Target, the excreted virulence factor EspC from Cellulomonas sp. SLBN-39: MVSTPSTHPPDSSEAFERLLEDRGRALDAAGDTDGAGGLSSVRGLIWYAKGHEGVISATRAYTFASHRAEAYEQEADLYAHAGDVAREQVARRAAAAIRDVMAEGLGG

Starting binder, a nanobody (VHH) of 116 residues: EVKLVESGGGLVQPGGSLRLSCAASGSILGLFLSGWYRQTPGKQRDLVADISSRGRTDYGDSVKGRFTISRDNTKNTVYLQMNSLKPEDTAVYYCYGISYSDIAYWGQGTQVTVSS

A model of the two together, with the target as the first chain:
């Protein structure tokens, strides 16, 4: 059972999770399903980690986001090498959305 | 589908070393993240270490400087070198991996016991 000793733990993942959700909804409403998909992937990873670890830190949540963006960028590089521009751009938009939210949350 | 099998656990004296291995039945190139959690009875799982497909590593605070994670793509294996072991490191160690489809895979666990 996870205990939260205050209502605003300073390094928990909660603020980042809210930002991911808000920006994901905004991207989806704007028709950027690739970016929204990237944010949804990170939210899923954070949720999964919380199921095992309980409360997780903001630092750990940003580490998940960084790893996921890196994975999209690796896939994009492979698609670019294969000449698959469409799939390359999907992966790059997903990674970019993740990194934009990370930068917003950290203040750059 | 990937199956993960841990090995290398056992009983060791404080200050000793162990090397854990996590062999994947499929290609570990299908995992963008792989690593190790540990769990003591009655507690949540703690991150020990993970490593990305590009070799970026992350460590839990309590093991930094003592443990080293690595991966060998040709052997489909992730390793955890554990040095300067302490009684507090006693736990079941679980290998895990996350695919590019966001599917998590877990091993069955291997016991590490550090006892004076």

Residues are numbered sequentially along each chain, without an antibody numbering scheme. The site is a largely helical surface running from target Ser41 to Asp77. It mixes nonpolar and aromatic side chains (Leu45, Tyr48, Phe64, Ala71) with charged ones (Glu53, Arg60, Arg68, Glu70, Glu75, Asp77), and the nanobody meets it with all three CDRs and part of its framework.

Every structure and effect on binding described here comes from computation rather than experiment. Each trial mutates the template, meaning the best binder so far, and is compared with it.

## Trial 1

Asp50→Val + Ile98→Tyr is predicted to destabilize the complex severely. In the template, Asp50 of CDR2 forms a salt bridge with target Arg60, and Ile98 of CDR3 rests against target Leu45. The variant has no reliable pose from which to read new contacts. Valine cannot pair with a charge and tyrosine needs more room than isoleucine, so either could be responsible. The starting design remains the template.

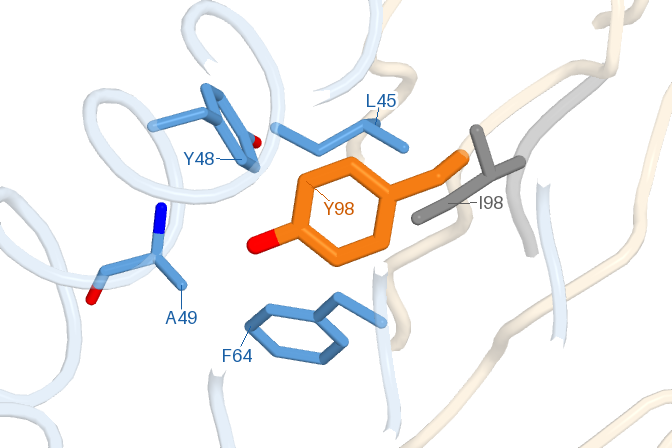
Ile98→Tyr near target Leu45, Tyr48, Ala49 and Phe64, with the old side chain gray, the new one orange and target residues blue. These views use one predicted model apiece and draw its polar contacts as dashes; the discussion ignores those that don't recur across predictions.

## Trial 2

Ser52→Leu sharply reduces predicted binding. This CDR2 serine lies against target His67 and hydrogen-bonds to target Glu70, whereas the leucine variant cannot be placed with confidence. Leucine removes the hydroxyl and adds nonpolar bulk beside a carboxylate, which probably suits this spot poorly. The serine stays.

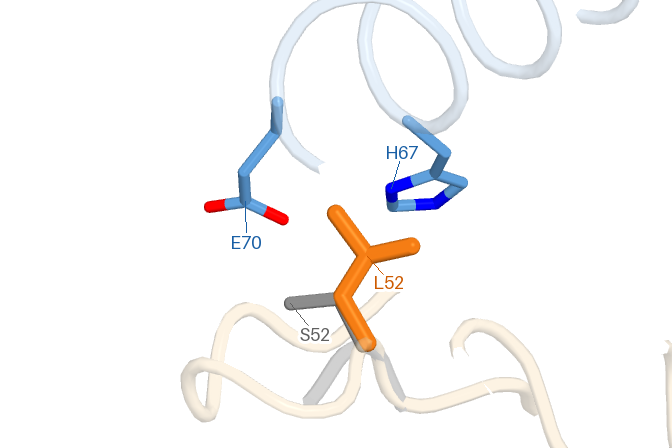
Ser52→Leu laid onto the earlier design's pose, beside target His67 and Glu70.

## Trial 3

Ala104→Phe outperforms the template in silico. The CDR3 alanine touches only Tyr48 on the target, while phenylalanine also reaches Leu45. The ring likely covers a hydrophobic patch that a methyl group leaves partly open. Phe104 is carried forward.

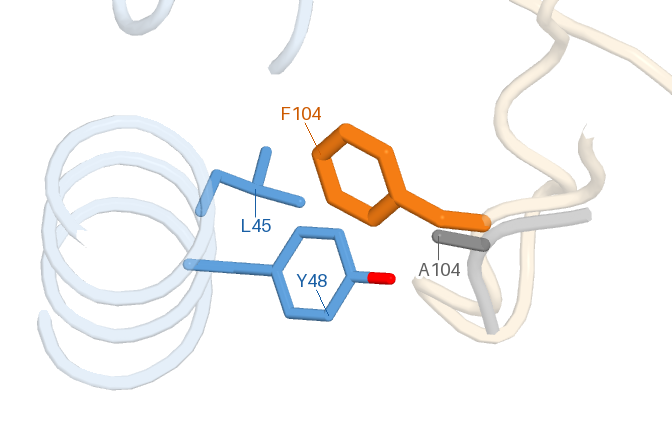
Ala104→Phe with target Leu45 and Tyr48.

## Trial 4

With Ser52→Thr + Asp58→Phe + Tyr100→Phe, predicted binding is improved. In CDR2, Thr52 keeps the hydrogen bond to target Glu70 and packs against that residue and His67. Phe58 extends the aspartate's contact with target Thr63 to Arg60. In CDR3, Phe100 trades a hydrogen bond to target Gln74 for packing against it, retaining the contacts with Ala71 and Glu75 and the backbone hydrogen bond to Arg68. Framework Gln44 loses touch with target His52.

Closer nonpolar packing may explain the gain, though no single mutation can be credited. All three enter the template.

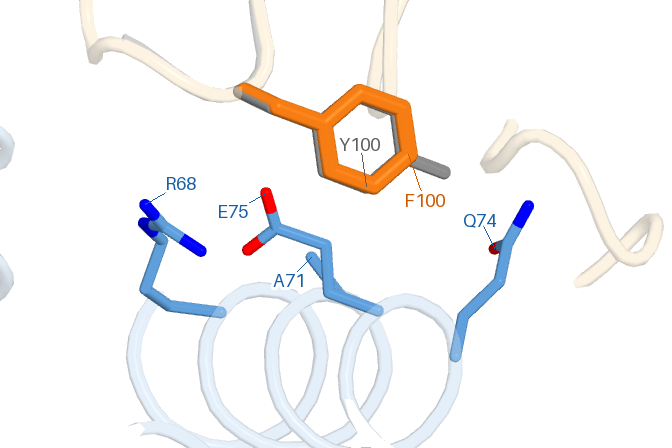
Tyr100→Phe among target Arg68, Ala71, Gln74 and Glu75.

## Trial 5

Arg54→Val + Ile98→Leu + Phe100→His underperforms badly in silico. Arg54 in CDR2 lies along target Glu70 and Gln74 and forms a salt bridge with Asp77; valine loses the bridge and only grazes the other two. Leu98 keeps target Leu45 but misses Phe64, which Ile98 reaches in this template. His100 gains a hydrogen bond to target Glu75 but leaves Gln74, and framework Arg45 picks up packing on target His52. The losses apparently outweigh the gains, and the template stands.

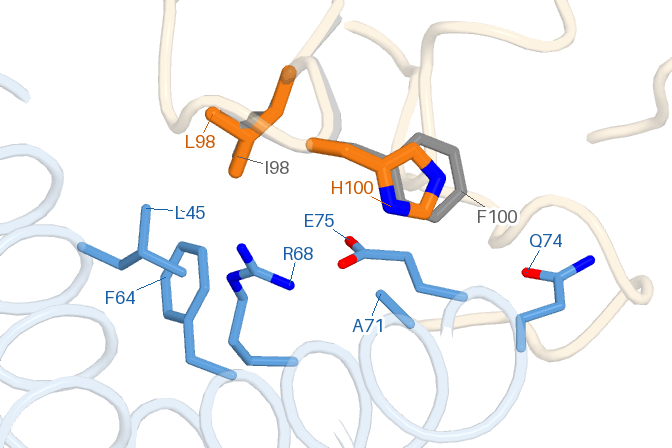
Phe100→His and Ile98→Leu with target Leu45, Phe64, Arg68, Ala71, Gln74 and Glu75.

## Trial 6

Gly30→Ala leaves predicted binding essentially unchanged. Neither residue makes steady contact with the target from this CDR1 position, so the added methyl group seems tolerated without contributing. Gly30 is retained.

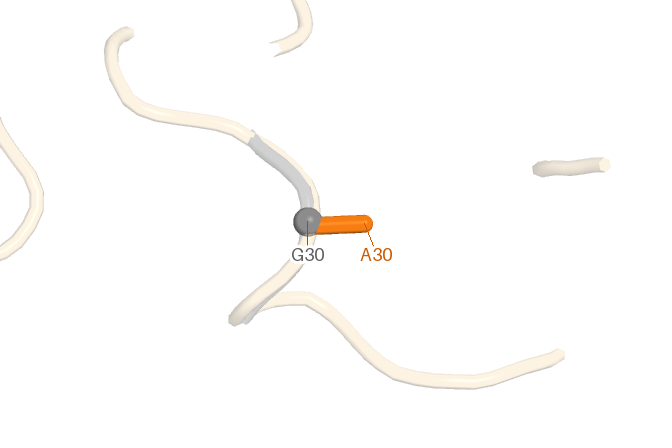
Gly30→Ala, with no target residue close enough to be drawn.

## Trial 7

Leu33→Arg + Thr52→Arg + Phe100→Tyr is predicted to be strongly destabilizing, and no dependable pose emerges. In the template, Leu33 of CDR1 packs against target Phe64 and His67, with Thr52 also against His67. Long, charged arginines may fit poorly in both places, even with target Glu70 as a possible partner. The hydroxyl restored at position 100 cannot be judged separately. None of the three is kept.

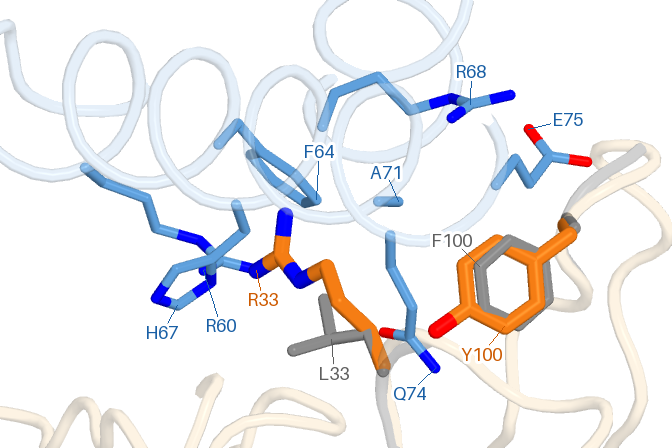
Phe100→Tyr and Leu33→Arg laid onto the earlier design's pose, near target Phe64, His67, Arg68, Ala71 and Gln74.

## Trial 8

Arg56→Ser + Phe58→Asp performs on a par with the template in silico. Arg56 in CDR2 packs on target Glu70 and forms a salt bridge with it, but also sits near the like charge of target Arg99. Serine avoids that proximity and hydrogen-bonds to Glu70. Asp58 replaces ring packing on target Arg60 with a salt bridge and still touches Thr63. These exchanges may roughly balance, and the template does not change.

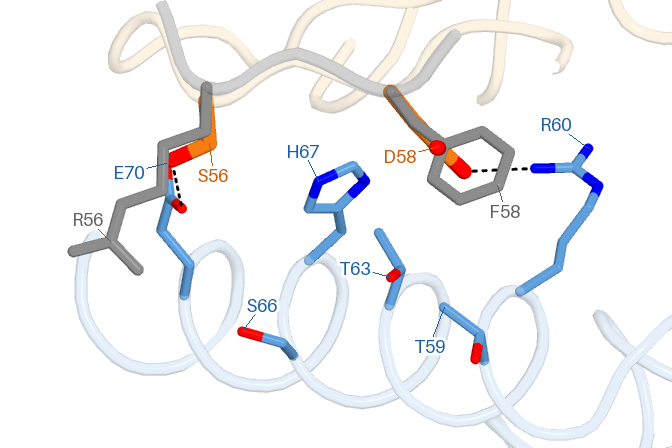
Phe58→Asp and Arg56→Ser with target Arg60, Thr63, Ser66, His67 and Glu70.

## Trial 9

Predicted binding falls steeply with Thr52→His + Phe58→Tyr + Phe104→Ile. His52 still packs against target His67 and Glu70, but hydrogen-bonds to the His67 backbone instead of Glu70. Tyr58 makes the same contacts as phenylalanine. Ile104 holds target Tyr48 but loses Leu45, as does nearby binder Asp102. The lost Glu70 bond and thinner cover over Leu45 are both plausible causes. The variant is set aside.

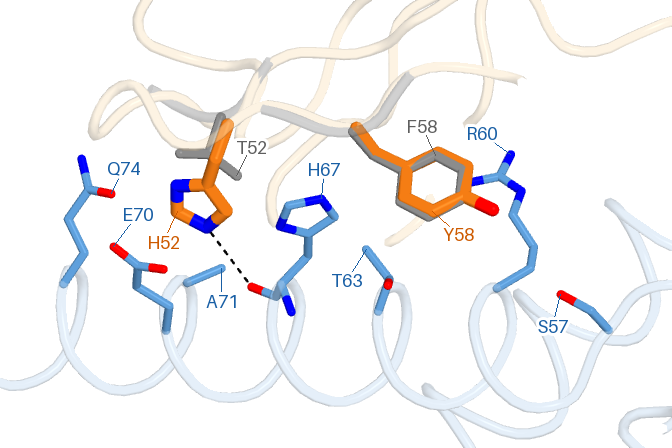
Thr52→His and Phe58→Tyr with target Arg60, Thr63, His67 and Glu70.

## Trial 10

Phe32→His + Phe100→Asn falls far behind the template in silico. Phe32 in CDR1 packs against target His67, Arg68 and Ala71, and Phe100 covers Ala71, Gln74 and Glu75. Both rings give way to smaller, polar groups, and the model finds no convincing pose. Stripping hydrophobic cover from around Ala71 may be the cause. Both phenylalanines stay.

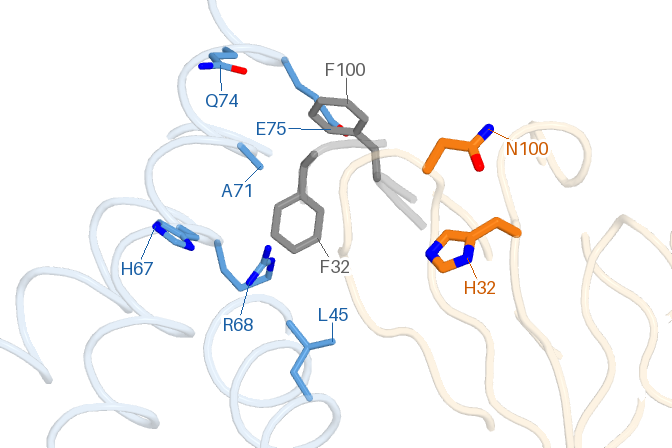
Phe100→Asn and Phe32→His near target His67, Arg68, Ala71, Gln74 and Glu75.

## Trial 11

Leu33→Pro + Asp50→Asn + Thr52→Glu greatly reduces predicted binding and leaves the pose uncertain. Proline could distort CDR1 where Leu33 meets target Phe64 and His67. Asparagine lacks the charge for the salt bridge to target Arg60, and glutamate would put a negative charge beside target Glu70. Any of these might suffice, and none is adopted.

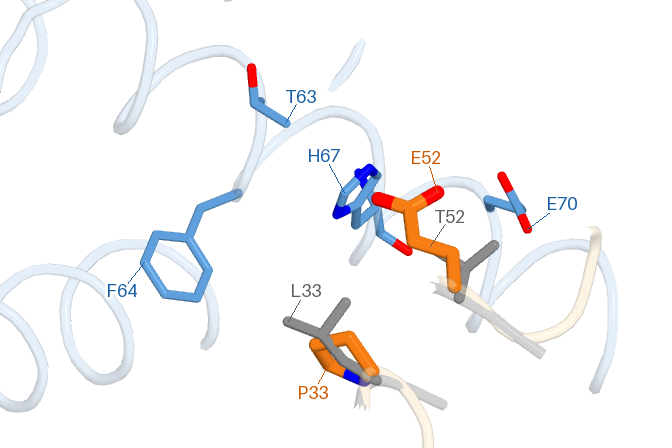
Thr52→Glu and Leu33→Pro laid onto the earlier design's pose, with target Thr63, Phe64, His67 and Glu70.

## Trial 12

Phe32→His + Arg56→Leu is predicted to destabilize the complex greatly. The nanobody adopts a different pose: His32 touches target Ser40 in place of His67, Arg68 and Ala71, and Leu56, lacking the salt bridge to Glu70, lies against target Tyr72, Val90 and Ala91. His32 also appears in trial 10, which casts suspicion on it, although it is never tested alone. The template is unchanged.

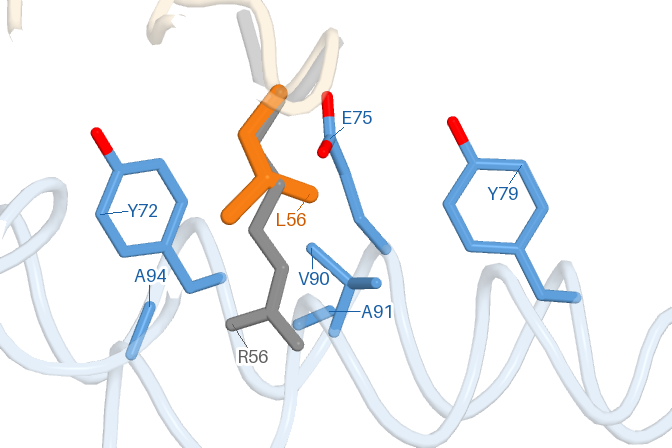
Arg56→Leu, with the old binder laid onto the new pose, near target Tyr72, Val90 and Ala91.

## Trial 13

Ile98→Tyr, now on its own, underperforms by a wide margin in silico. Tyrosine retains target Leu45 but gives up Phe64. Binder Asp102 also loses Leu45, while framework Arg45 gains packing on target His52. Leucine misses Phe64 too, so isoleucine's compact, β-branched shape probably matters more than hydrophobic size. The tyrosine may therefore account for much of trial 1. Ile98 remains.

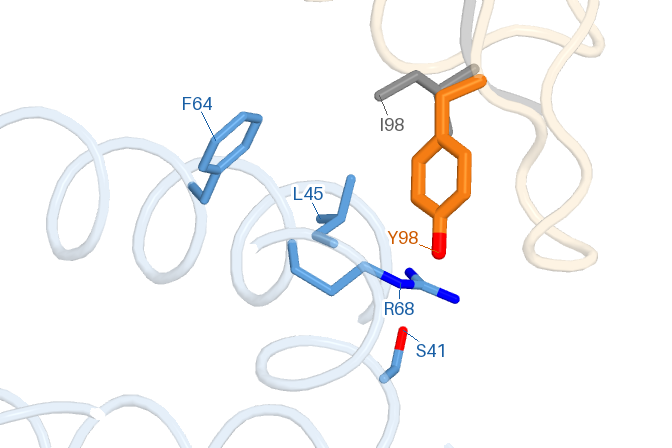
Ile98→Tyr with target Ser41, Leu45, Phe64 and Arg68.

## Trial 14

For Phe58→Gln + Phe100→Tyr, predicted binding is much reduced. Gln58 hydrogen-bonds to target Arg60 and Tyr100 to target Gln74, each replacing a phenylalanine's packing on the same residue. The other contacts at both positions persist. Exposed hydrogen bonds compete with water and may be worth less than the packing, but the contacts do not fully explain so large a drop. Neither mutation is kept.

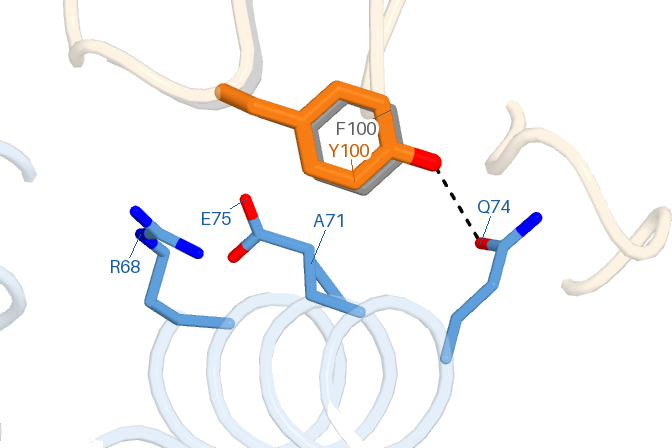
Phe100→Tyr beside target Arg68, Ala71, Gln74 and Glu75.

## Trial 15

Phe32→Trp + Thr52→Ser makes no appreciable difference to predicted binding. The larger indole keeps target His67, Arg68 and Ala71 and extends to Leu45 and Phe64. Ser52 preserves the Glu70 hydrogen bond and the His67 contact but no longer packs on Glu70, and binder Arg56 gains contact with His67. A gain at position 32 could be offset at 52, or both could be neutral. The template carries on as it is.

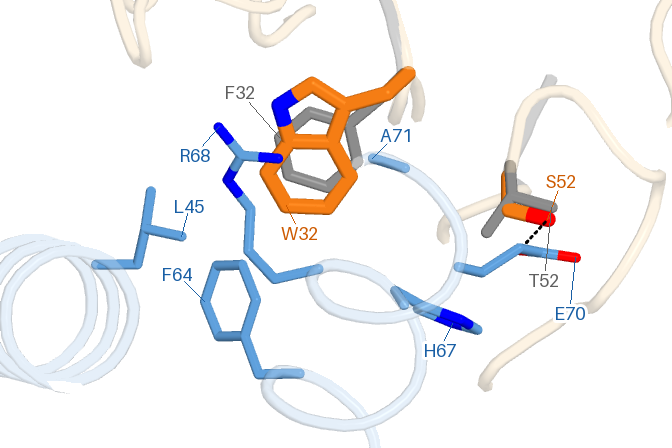
Phe32→Trp and Thr52→Ser with target Leu45, Phe64, His67, Arg68, Glu70 and Ala71.

## Trial 16

Phe100→Val underperforms the template in silico. The backbone hydrogen bond to target Arg68 survives, as does contact with Glu75, but valine is too short to reach Ala71 and Gln74. Hydrophobicity alone therefore seems insufficient here without the span of a ring. Phe100 is retained.

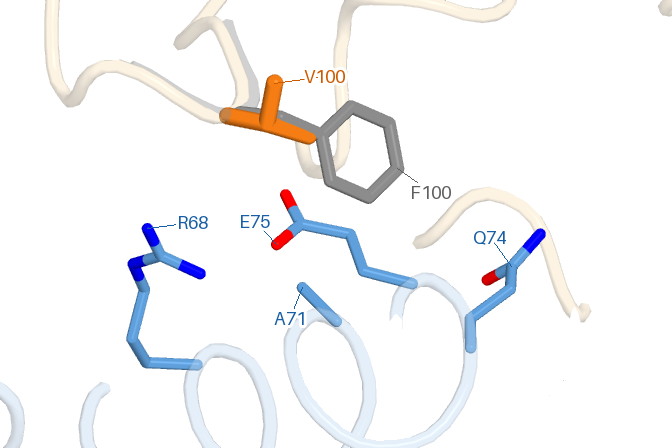
Phe100→Val with target Arg68, Ala71, Gln74 and Glu75.

## Trial 17

Phe58→Asp + Phe100→Tyr + Phe104→Ala, which restores three starting residues, is predicted to destabilize the complex markedly. Asp58 and Tyr100 exchange packing on target Arg60 and Gln74 for a salt bridge and a hydrogen bond. Ala104 loses target Leu45, as does binder Asp102, and binder Arg54 loses its salt bridge to target Asp77. Since Phe104 helps on its own in trial 3, its removal probably explains part of the drop. The three rings stay.

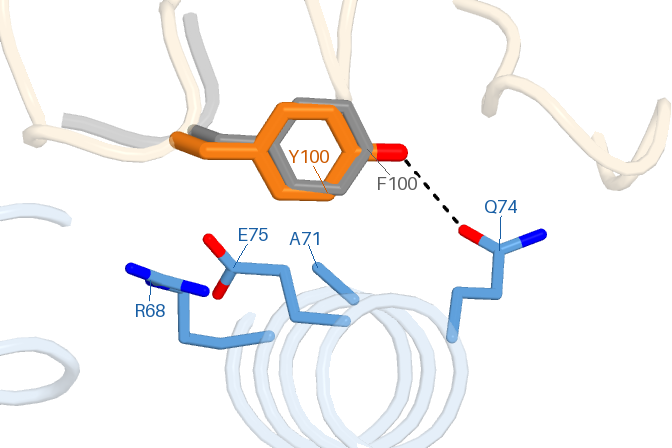
Phe100→Tyr facing target Arg68, Ala71, Gln74 and Glu75.

## Trial 18

Phe32→Trp + Ser34→Val is predicted to stabilize the complex. Trp32 again adds target Leu45 and Phe64 to the phenylalanine's contacts. Binder Arg45 gains packing on target His52 and binder Arg56 on target His67, while Leu33 loses His67. Position 34 in CDR1 makes no steady target contact as serine or valine, so any effect is presumably indirect, perhaps through support of the loop. Unlike trial 15, this variant has both Val34 and Thr52, so the share due to tryptophan is unresolved. Both mutations are carried forward.

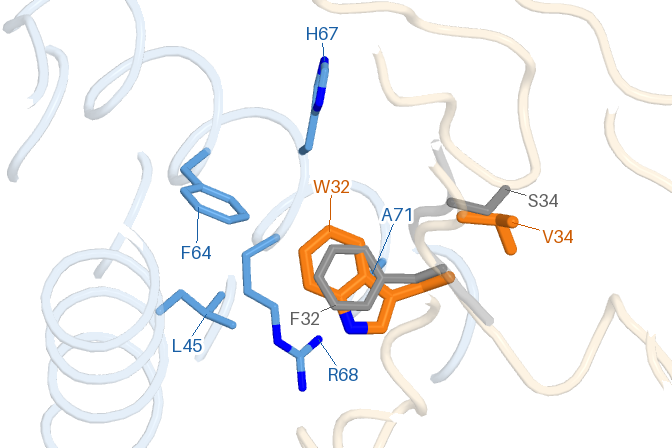
Phe32→Trp and Ser34→Val with target Leu45, Phe64, His67, Arg68 and Ala71.

## What the predictions favor

The best design is that of trial 18, carrying Phe32→Trp + Ser34→Val + Ser52→Thr + Asp58→Phe + Tyr100→Phe + Ala104→Phe. It has a confidently modelled interface and far outperforms the starting nanobody in silico.

Final binder: EVKLVESGGGLVQPGGSLRLSCAASGSILGLWLVGWYRQTPGKQRDLVADITSRGRTFYGDSVKGRFTISRDNTKNTVYLQMNSLKPEDTAVYYCYGISFSDIFYWGQGTQVTVSS

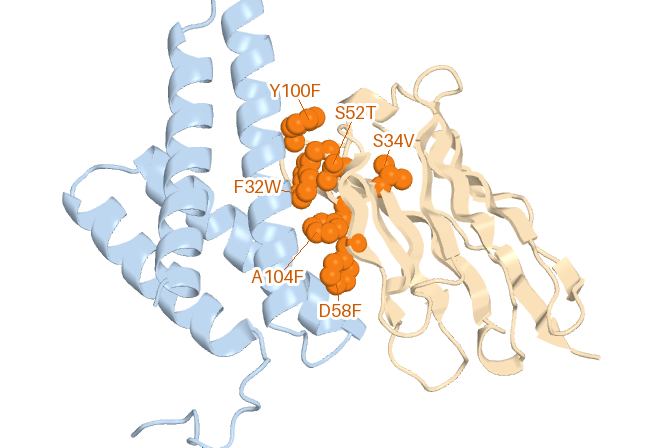
The whole final complex, with the target pale blue, the binder pale orange and side chains that differ from the start as orange spheres.

The predictions favor well-fitted hydrophobic cover over target Leu45, Tyr48, Phe64 and Ala71. On the binder, that means phenylalanine at 104 and 100, isoleucine at 98, and tryptophan or phenylalanine at 32, with Leu33 alongside and Val34 accompanying the tryptophan. Position 52 appears to need a small hydroxyl side chain, threonine or serine, for target Glu70. Positions 56 and 58 look more tolerant, since serine and aspartate together match arginine and phenylalanine.

Polar contacts surround this core in the final model. Binder Arg54, Arg56 and Asp102 pair with target Asp77, Glu70 and Arg68, respectively. In the framework, Tyr37 hydrogen-bonds to target Glu53 and Arg60, the Arg45 backbone to His52, and Trp106 to Tyr48. None is mutated alone, so their individual worth is unknown.

The clearest substitutions to avoid are leucine at 52, tyrosine at 98 and valine at 100, each of which reduces predicted binding by itself. Evidence from combined mutations also argues against other large or charged residues at 52, histidine at 32, arginine or proline at 33, removing the charge at 50 or 54, and polar replacements for Phe100.